# Designing a minibinder for a putative PIN domain protein from Nostocales

Target sequence: MRIFIDTNIVLDFLLERQPFVEDAVRLFAKIDAGEIIGFIAATTITNIYYIIRKAAGIKVAQDAISQIITDLHICTVDRNILETAVALNFQDFEDAV

Starting binder: SLLELLIIKVRVNLQIVRKSMKANAGGSGDVRQRLRDVRRDLKAALRLAEQLHDLIEAKNGRLSPRERRSAKATIDSTYAAVAVIMAHYNQ

Predicted complex (target, then binder):
Amino acid sequence: MRIFIDTNIVLDFLLERQPFVEDAVRLFAKIDAGEIIGFIAATTITNIYYIIRKAAGIKVAQDAISQIITDLHICTVDRNILETAVALNFQDFEDAV
Amino acid sequence: SLLELLIIKVRVNLQIVRKSMKANAGGSGDVRQRLRDVRRDLKAALRLAEQLHDLIEAKNGRLSPRERRSAKATIDSTYAAVAVIMAHYNQ
Repeated sequence: MRIFIDTNIVLDFLLERQPFVEDAVRLFAKIDAGEIIGFIAATTITNIYYIIRKAAGIKVAQDAISQIITDLHICTVDRNILETAVALNFQDFEDAV
Repeated sequence: SLLELLIIKVRVNLQIVRKSMKANAGGSGDVRQRLRDVRRDLKAALRLAEQLHDLIEAKNGRLSPRERRSAKATIDSTYAAVAVIMAHYNQ
């Protein structure tokens, strides 16, 4: 199953943001288990970096981004990313229902 | 990996506690709200360190030496920070 990971999913996980933090934890656990392939836009990476840098400092923000890049597939073309994200999330959502 | 993400999550939340402590040392504004913020952040960091500890124990033989050292260092740093903060606010 393929899912595009938006900014809020990552921030819910890293910052313990309720009510969705538990859902975010389950998603990353499925990615680690190989059940889900996660994709993330380069612009989402940039947004996460600056938010975590402001909240927790430069060093841990750099390490967070490095680990996200390791665990997820990065997409660099925003128009194609949006079209692919809609297609993938619709398909996976329809199959799950 | 999920372990490395959890290590980073603990580190992020510990730094949030440290920044909350620095803001409170600056000394202006609503002291009670700042104390509630520090306590909330401290409880979150402690819970996360305990979750990381439980994960390490469950994966004991499947962790690299580097992963074990990084996770242990993160847990130890969190508990040390908690102890210092608790001593400060309980004095």

All structures and binding outcomes here are computed predictions rather than measurements.

## Round 1

With histidine in place of Ser1 and asparagine in place of Glu4, is the binder predicted to outcompete the template, meaning the best design so far?

Result: Plausibly not; they look evenly matched. His1 keeps the hydrogen bond to target Asp71, which uses the binder's backbone. Asn4 still lies against target Gln67 and adds a hydrogen bond, without evident benefit. The starting design remains the template.

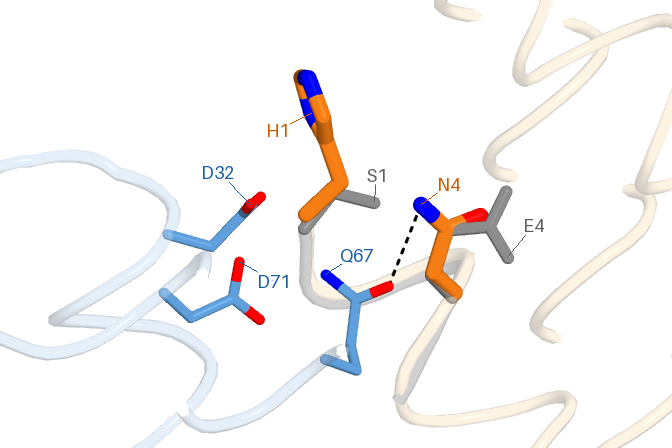
His1 and Asn4 near target Asp32, Gln67 and Asp71, with old side chains gray, new ones orange and target residues blue. Only one of the repeated predictions is pictured each time, with dashes for its possible hydrogen bonds; a bond that most other predictions lack is treated as absent in the text.

## Round 2

Does predicted binding drop with isoleucine in place of Lys9?

Result: Yes, sharply, and no reliable pose emerges. In the binder's first helix, Lys9 lies along target Phe13 and Leu14, hydrogen-bonds to the Phe13 backbone and forms a salt bridge with Glu16. Isoleucine is greasy but lacks the reach and charged tip, which probably explains the loss.

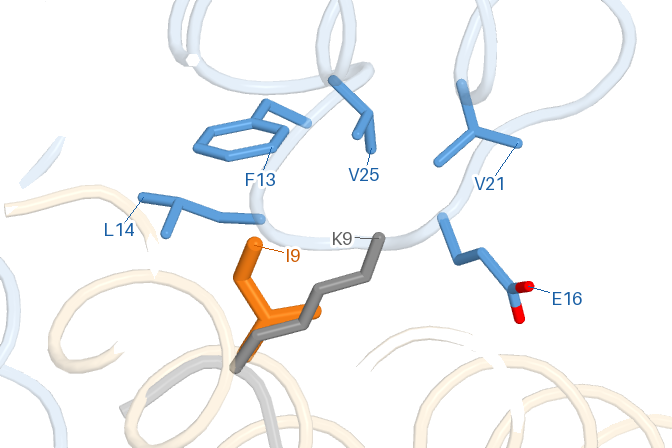
Isoleucine at position 9, with target Phe13, Leu14 and Glu16.

## Round 3

Do aspartate in place of Glu4 and leucine in place of Lys19 make a stronger or weaker predicted binder?

Result: Neither, so the template stays. Asp4 still rests on target Gln67. Leu19 keeps contact with target Ala56 but gives up lysine's hydrogen bond to the Lys54 backbone, suggesting that this bond is dispensable.

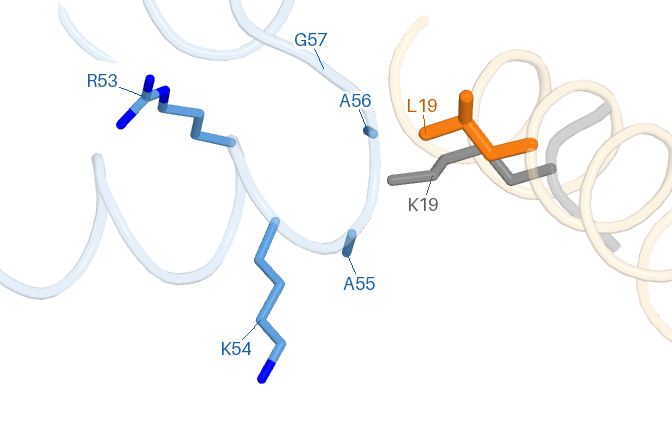
Leucine at position 19, with target Lys54, Ala55 and Ala56.

## Round 4

Is predicted binding better, worse or the same with glutamate in place of Leu2?

Result: Far worse, with no dependable binding arrangement. Leu2 nestles against target Phe28, Ala29 and Asp32, and its backbone hydrogen-bonds to Asp32. Glutamate likely fails by bringing a negative charge onto a greasy patch beside an acid.

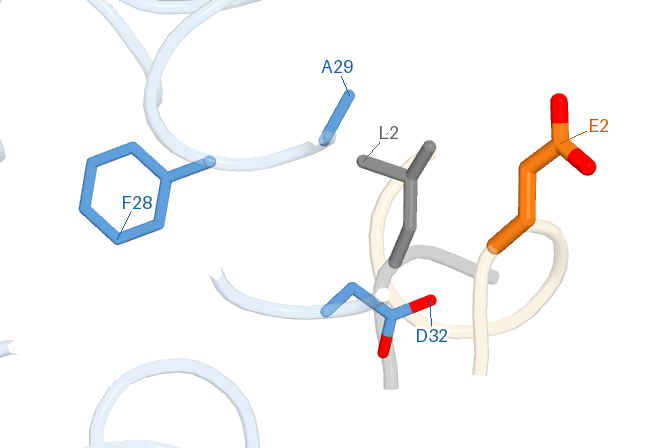
Glutamate at position 2, with target Phe28, Ala29 and Asp32.

## Round 5

Is the binder expected to bind better with glutamate in place of Gln15 and alanine in place of Leu48?

Result: No, about the same, and neither is kept. Glu15 touches target Ala56 as glutamine does. In the second helix, Ala48 loses leucine's contact with target Glu16, which apparently contributes little.

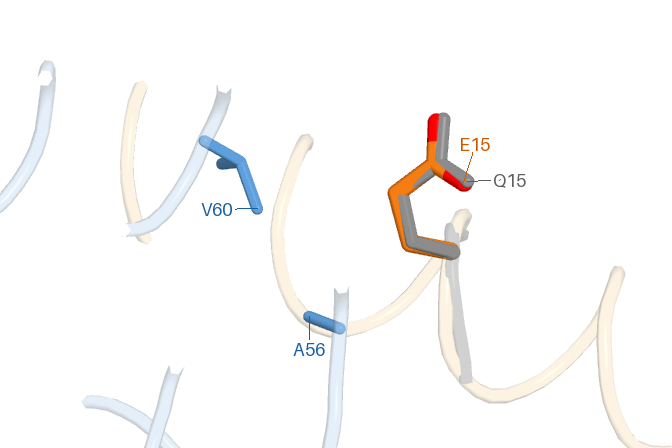
Glutamate at position 15, with target Ala56 and Val60.

## Round 6

Is glycine in place of Asn60 a predicted downgrade?

Result: No, an upgrade, and it becomes the template. This binder loop position has no lasting target contact with either residue. Elsewhere, binder Glu4 gains a hydrogen bond to target Gln67 and binder Arg34 one to the target's Leu15 backbone, while binder Lys9 loses its bond to target Phe13. Glycine may ease the turn between helices, but the contacts do not establish a cause.

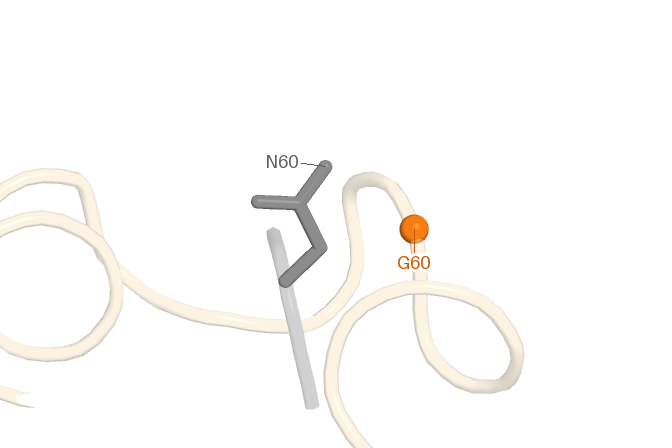
Glycine at position 60, with the old binder laid onto the new pose and no target residue close enough to draw.

## Round 7

With tyrosine in place of Glu4 and valine in place of Lys9, would the binder be expected to outcompete the template?

Result: No, it would plausibly lose by a wide margin. Tyr4 touches target Gln67 without glutamate's hydrogen bond. Val9 contacts target Phe13, Leu14 and Glu16 but cannot form the salt bridge. Either replacement could contribute, though round 2 points toward the missing lysine.

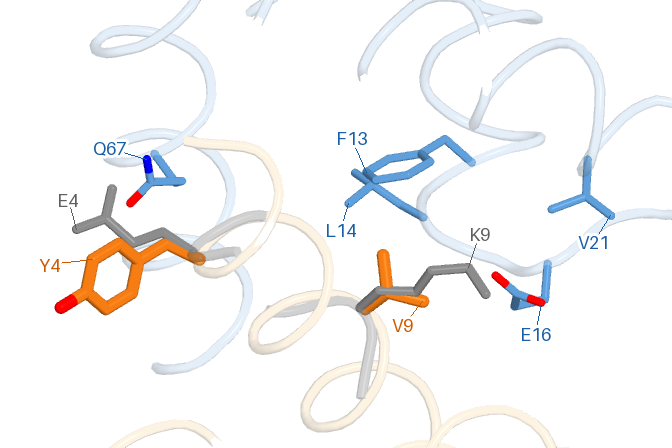
Tyr4 and Val9, with target Phe13, Leu14, Glu16 and Gln67.

## Round 8

Does modelled binding drop with tyrosine in place of Leu5 and serine in place of Ile16?

Result: Yes, steeply, leaving no trustworthy pose. Leu5 fits against target Phe13, Phe28 and Gln67, while binder Ile16 covers target Ala55. Tyrosine may be too bulky and serine too small and polar, but this pairing cannot separate their effects.

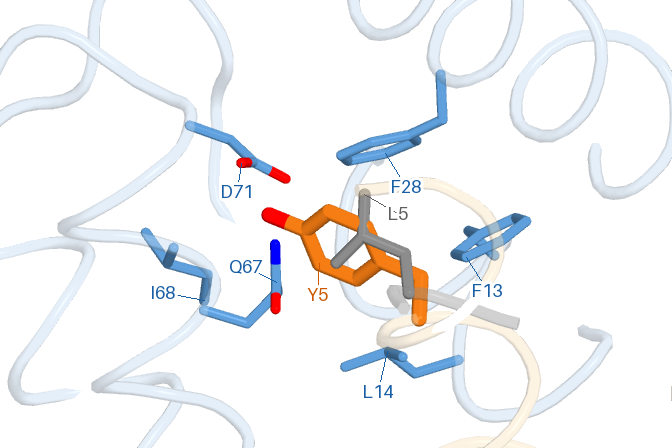
Tyrosine at position 5, with target Phe13, Phe28, Gln67 and Asp71.

## Round 9

Does arginine in place of Gln15 give a stronger or weaker predicted binder?

Result: Neither, and the template stands. Arg15 keeps the contact with target Ala56 and adds a hydrogen bond to its backbone. Together with round 5, this suggests a position indifferent to charge.

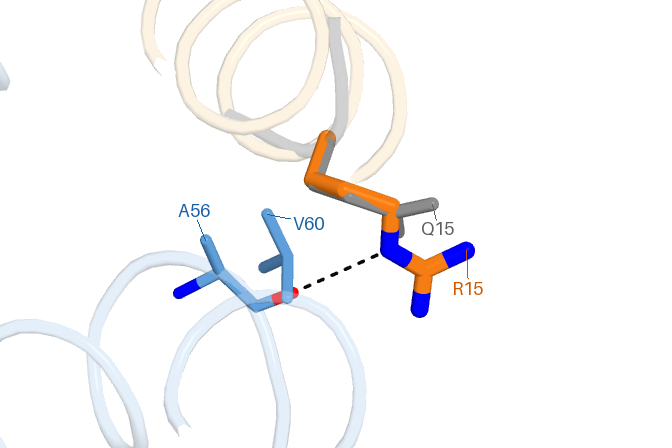
Arginine at position 15, with target Ala56 and Val60.

## Round 10

With lysine in place of Leu5 and valine in place of Asp37, is predicted binding better, worse or the same?

Result: Worse. Lys5 retains leucine's neighbors and adds a salt bridge to target Asp71 and a hydrogen bond to the Gln67 backbone. Val37 removes an acid close to target Glu16, along with its contact there. These apparent gains may not repay the cost of a charge beside two target phenylalanines, although neither replacement is tested alone.

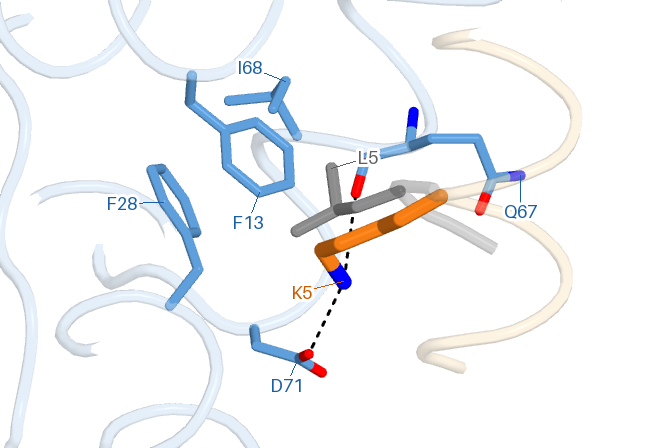
Lysine at position 5, with target Phe13, Phe28, Gln67 and Asp71.

## Round 11

Is the binder predicted to bind better with methionine in place of Arg11 and glutamine in place of Arg34?

Result: No, worse. Met11 still touches target Val60 and avoids arginine's like-charge encounter with target Lys59, but it forfeits the salt bridge to Asp63. Gln34 loses the hydrogen bond to the target's Leu15 backbone. Either lost polar link could be responsible.

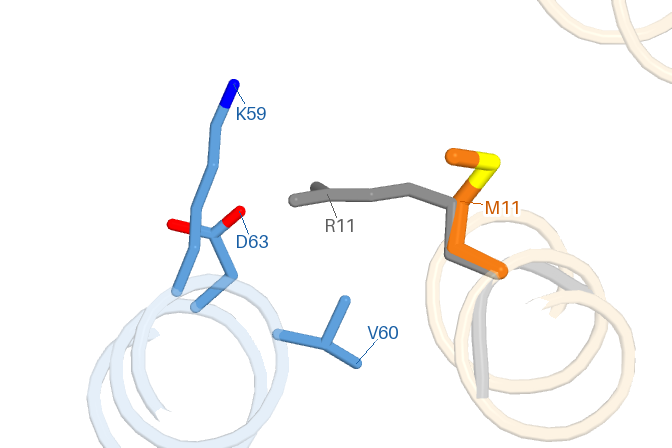
Methionine at position 11, with target Lys59, Val60 and Asp63.

## Round 12

Should glutamine in place of Leu5 be considered a predicted downgrade?

Result: Yes, a severe one, with no convincing pose. This round isolates position 5. Glutamine is near leucine in size but polar, so the site formed by target Phe13 and Phe28 appears to need a hydrophobic partner, consistent with rounds 8 and 10.

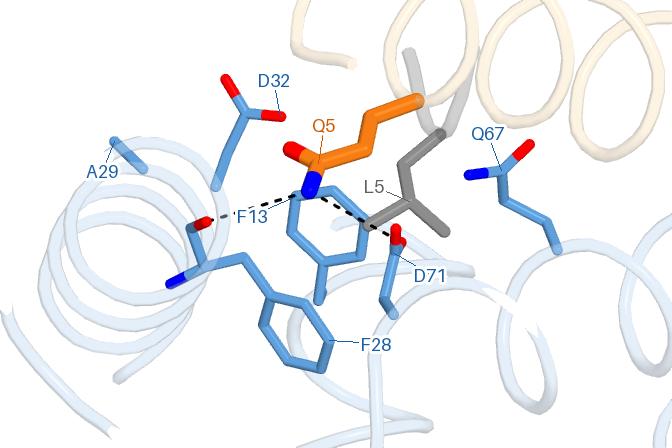
Glutamine at position 5, with target Phe13, Phe28 and Gln67.

## Round 13

Would alanine in place of Ile16 be expected to outcompete the template?

Result: No, it would plausibly lose. Isoleucine sits against target Ala55, whereas alanine only grazes Ala55 and Ala56. These small target residues probably need a larger side chain to reach them, which also fits the serine variant in round 8.

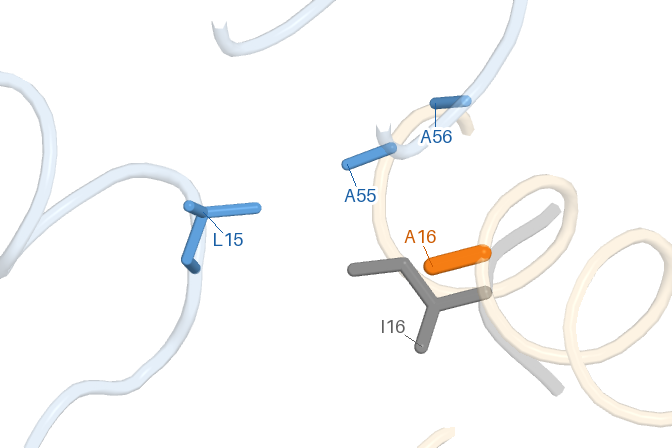
Alanine at position 16, with target Leu15, Ala55 and Ala56.

## Round 14

Does predicted binding drop with glutamate in place of Leu2, now on the Gly60 template?

Result: Yes, drastically, and again no pose is credible. The loop replacement evidently cannot make up for losing leucine's fit against target Phe28 and Ala29, or for putting an acid beside Asp32.

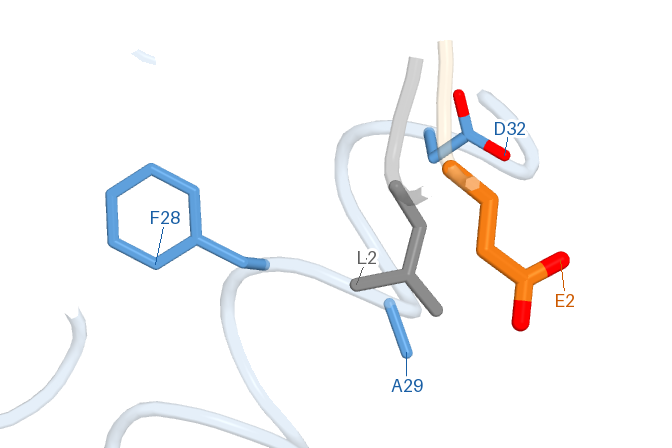
Glutamate at position 2, with target Phe28, Ala29 and Asp32.

## Round 15

Is the predicted binder stronger or weaker with aspartate in place of Glu4 and glutamine in place of Arg40?

Result: Weaker. The shorter Asp4 touches target Gln67 but loses the hydrogen bond. Gln40, in the second helix, gives up arginine's salt bridge to target Glu16. Aspartate is tolerated in round 3, so the lost bridge is the likelier cause, though that round uses an earlier template.

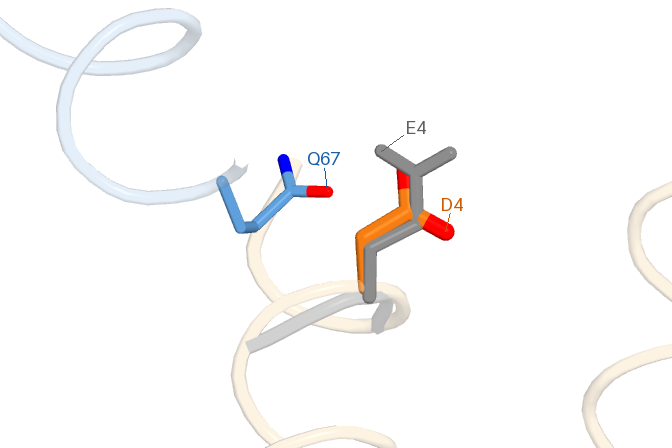
Aspartate at position 4, with target Gln67.

## Round 16

Do asparagine in place of Asp37 and threonine in place of Ile75 make predicted binding better, worse or the same?

Result: Better, and both enter the template. Asp37 holds a negative charge near target Glu16, whereas the similarly shaped, neutral Asn37 hydrogen-bonds to it. Position 75, in the third helix, has no steady contact before or after. Turning repulsion into a bond is an attractive explanation, but threonine may contribute too.

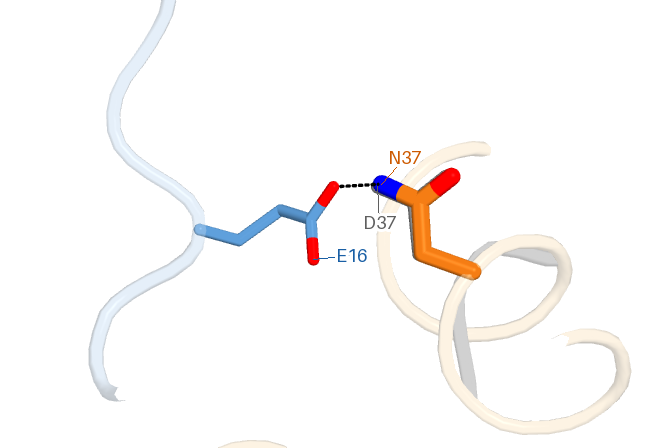
Asparagine at position 37, with target Glu16.

## Round 17

Is binding expected to improve with glutamate in place of Arg18 and arginine in place of Gln33?

Result: Yes, greatly, and both are carried forward. Neither position holds a contact with the target, before or after. Elsewhere, binder Leu5 reaches target Asp71, and binder Lys9 regains its hydrogen bond to the target's Phe13 backbone and lies closer against Glu16. Other contacts fade, including the hydrogen bond from binder Arg34. The new charges might steady the binder's helices, but the contacts do not explain so large a gain.

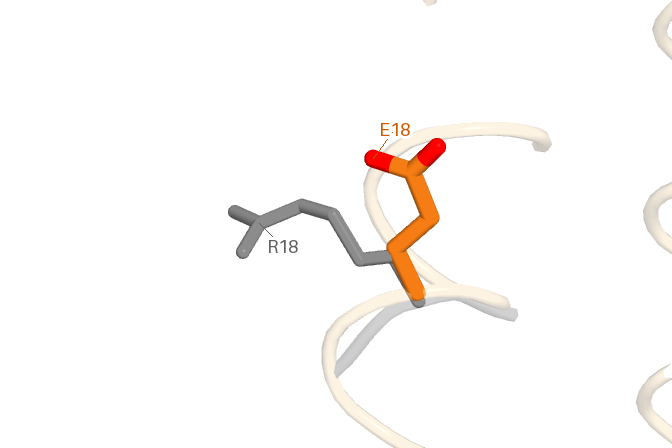
Glutamate at position 18, with no target residue close enough to draw.

## Round 18

Are glutamate in place of Asp30 and arginine in place of Gln51 a predicted downgrade?

Result: No, essentially a lateral move, so neither is adopted. Both positions lie in the second helix and remain without steady target contacts. Binder Val82 loses touch with target Glu16 at no apparent cost.

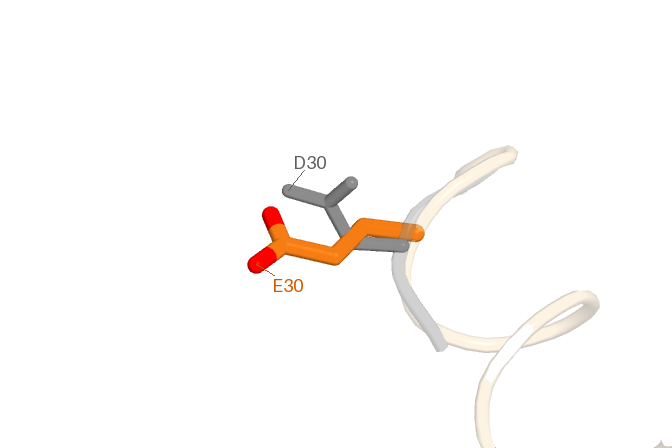
Glutamate at position 30, with no target residue near enough to show.

## Round 19

With glutamate in place of both Ser1 and Asn13, is the binder predicted to outcompete the template?

Result: No, it would plausibly lose badly, and its pose is uncertain. Ser1 bonds through its backbone to target Asp71, and Asn13 hydrogen-bonds to the target's Leu14 backbone. Glu1 might be repelled by nearby acids, while Glu13 cannot donate asparagine's side-chain hydrogen bond. Their shares of the loss are unknown.

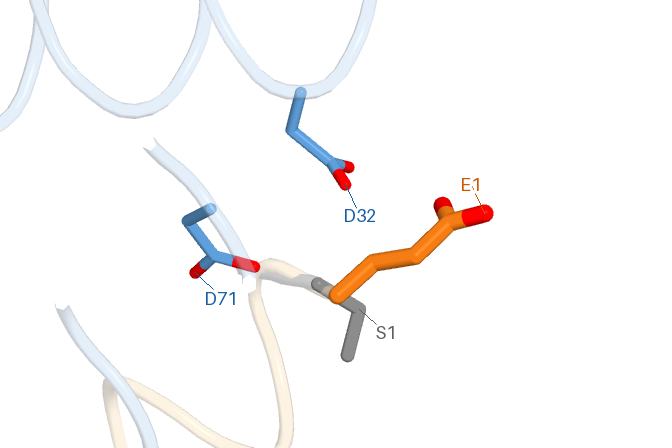
Glutamate at position 1, with the variant laid onto the earlier design's pose near target Asp32 and Asp71.

## The final design and what the target favors

The best design overall comes from round 17. It carries Glu18, Arg33, Asn37, Gly60 and Thr75, and is predicted to bind far better than the start, with a confidently modelled interface.

Final binder: SLLELLIIKVRVNLQIVEKSMKANAGGSGDVRRRLRNVRRDLKAALRLAEQLHDLIEAKGGRLSPRERRSAKATTDSTYAAVAVIMAHYNQ

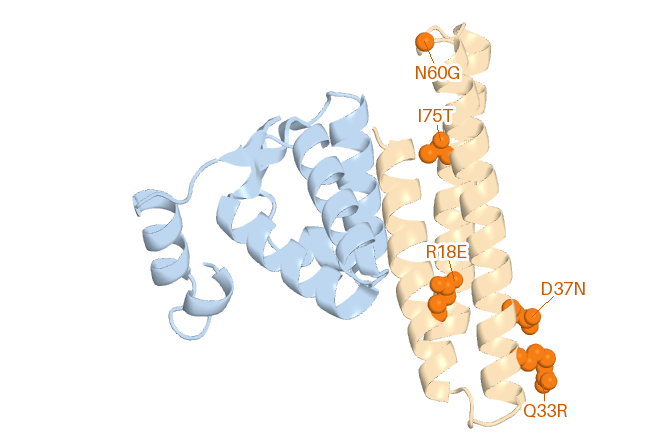
The final complex, with the target pale blue, the binder pale orange and side chains that differ from the start as orange spheres.

The binder's first helix carries most of the interface. The predictions favor leucine at positions 2 and 5, against the target patch of Phe13, Phe28 and Ala29, and a sizeable hydrophobic residue at 16, over target Ala55. Binder Ile8 and Val12 extend the packing toward target Ala64 and Val60, and Tyr79 meets target Phe13 and Val25, though these three are untested.

Around target Glu16, the predictions favor lysine at binder position 9 and, less certainly, arginine at 40 and asparagine at 37. Paired replacements also support keeping binder Arg11 opposite target Asp63 and Asn13 beside the target's Leu14 backbone. Binder positions 15, 19 and 48 appear more forgiving, and positions away from the target can still matter.

The predictions argue against polar or charged side chains on the phenylalanine patch, branched hydrophobic residues at 9, a small residue at 16, and acids facing the target's own acids.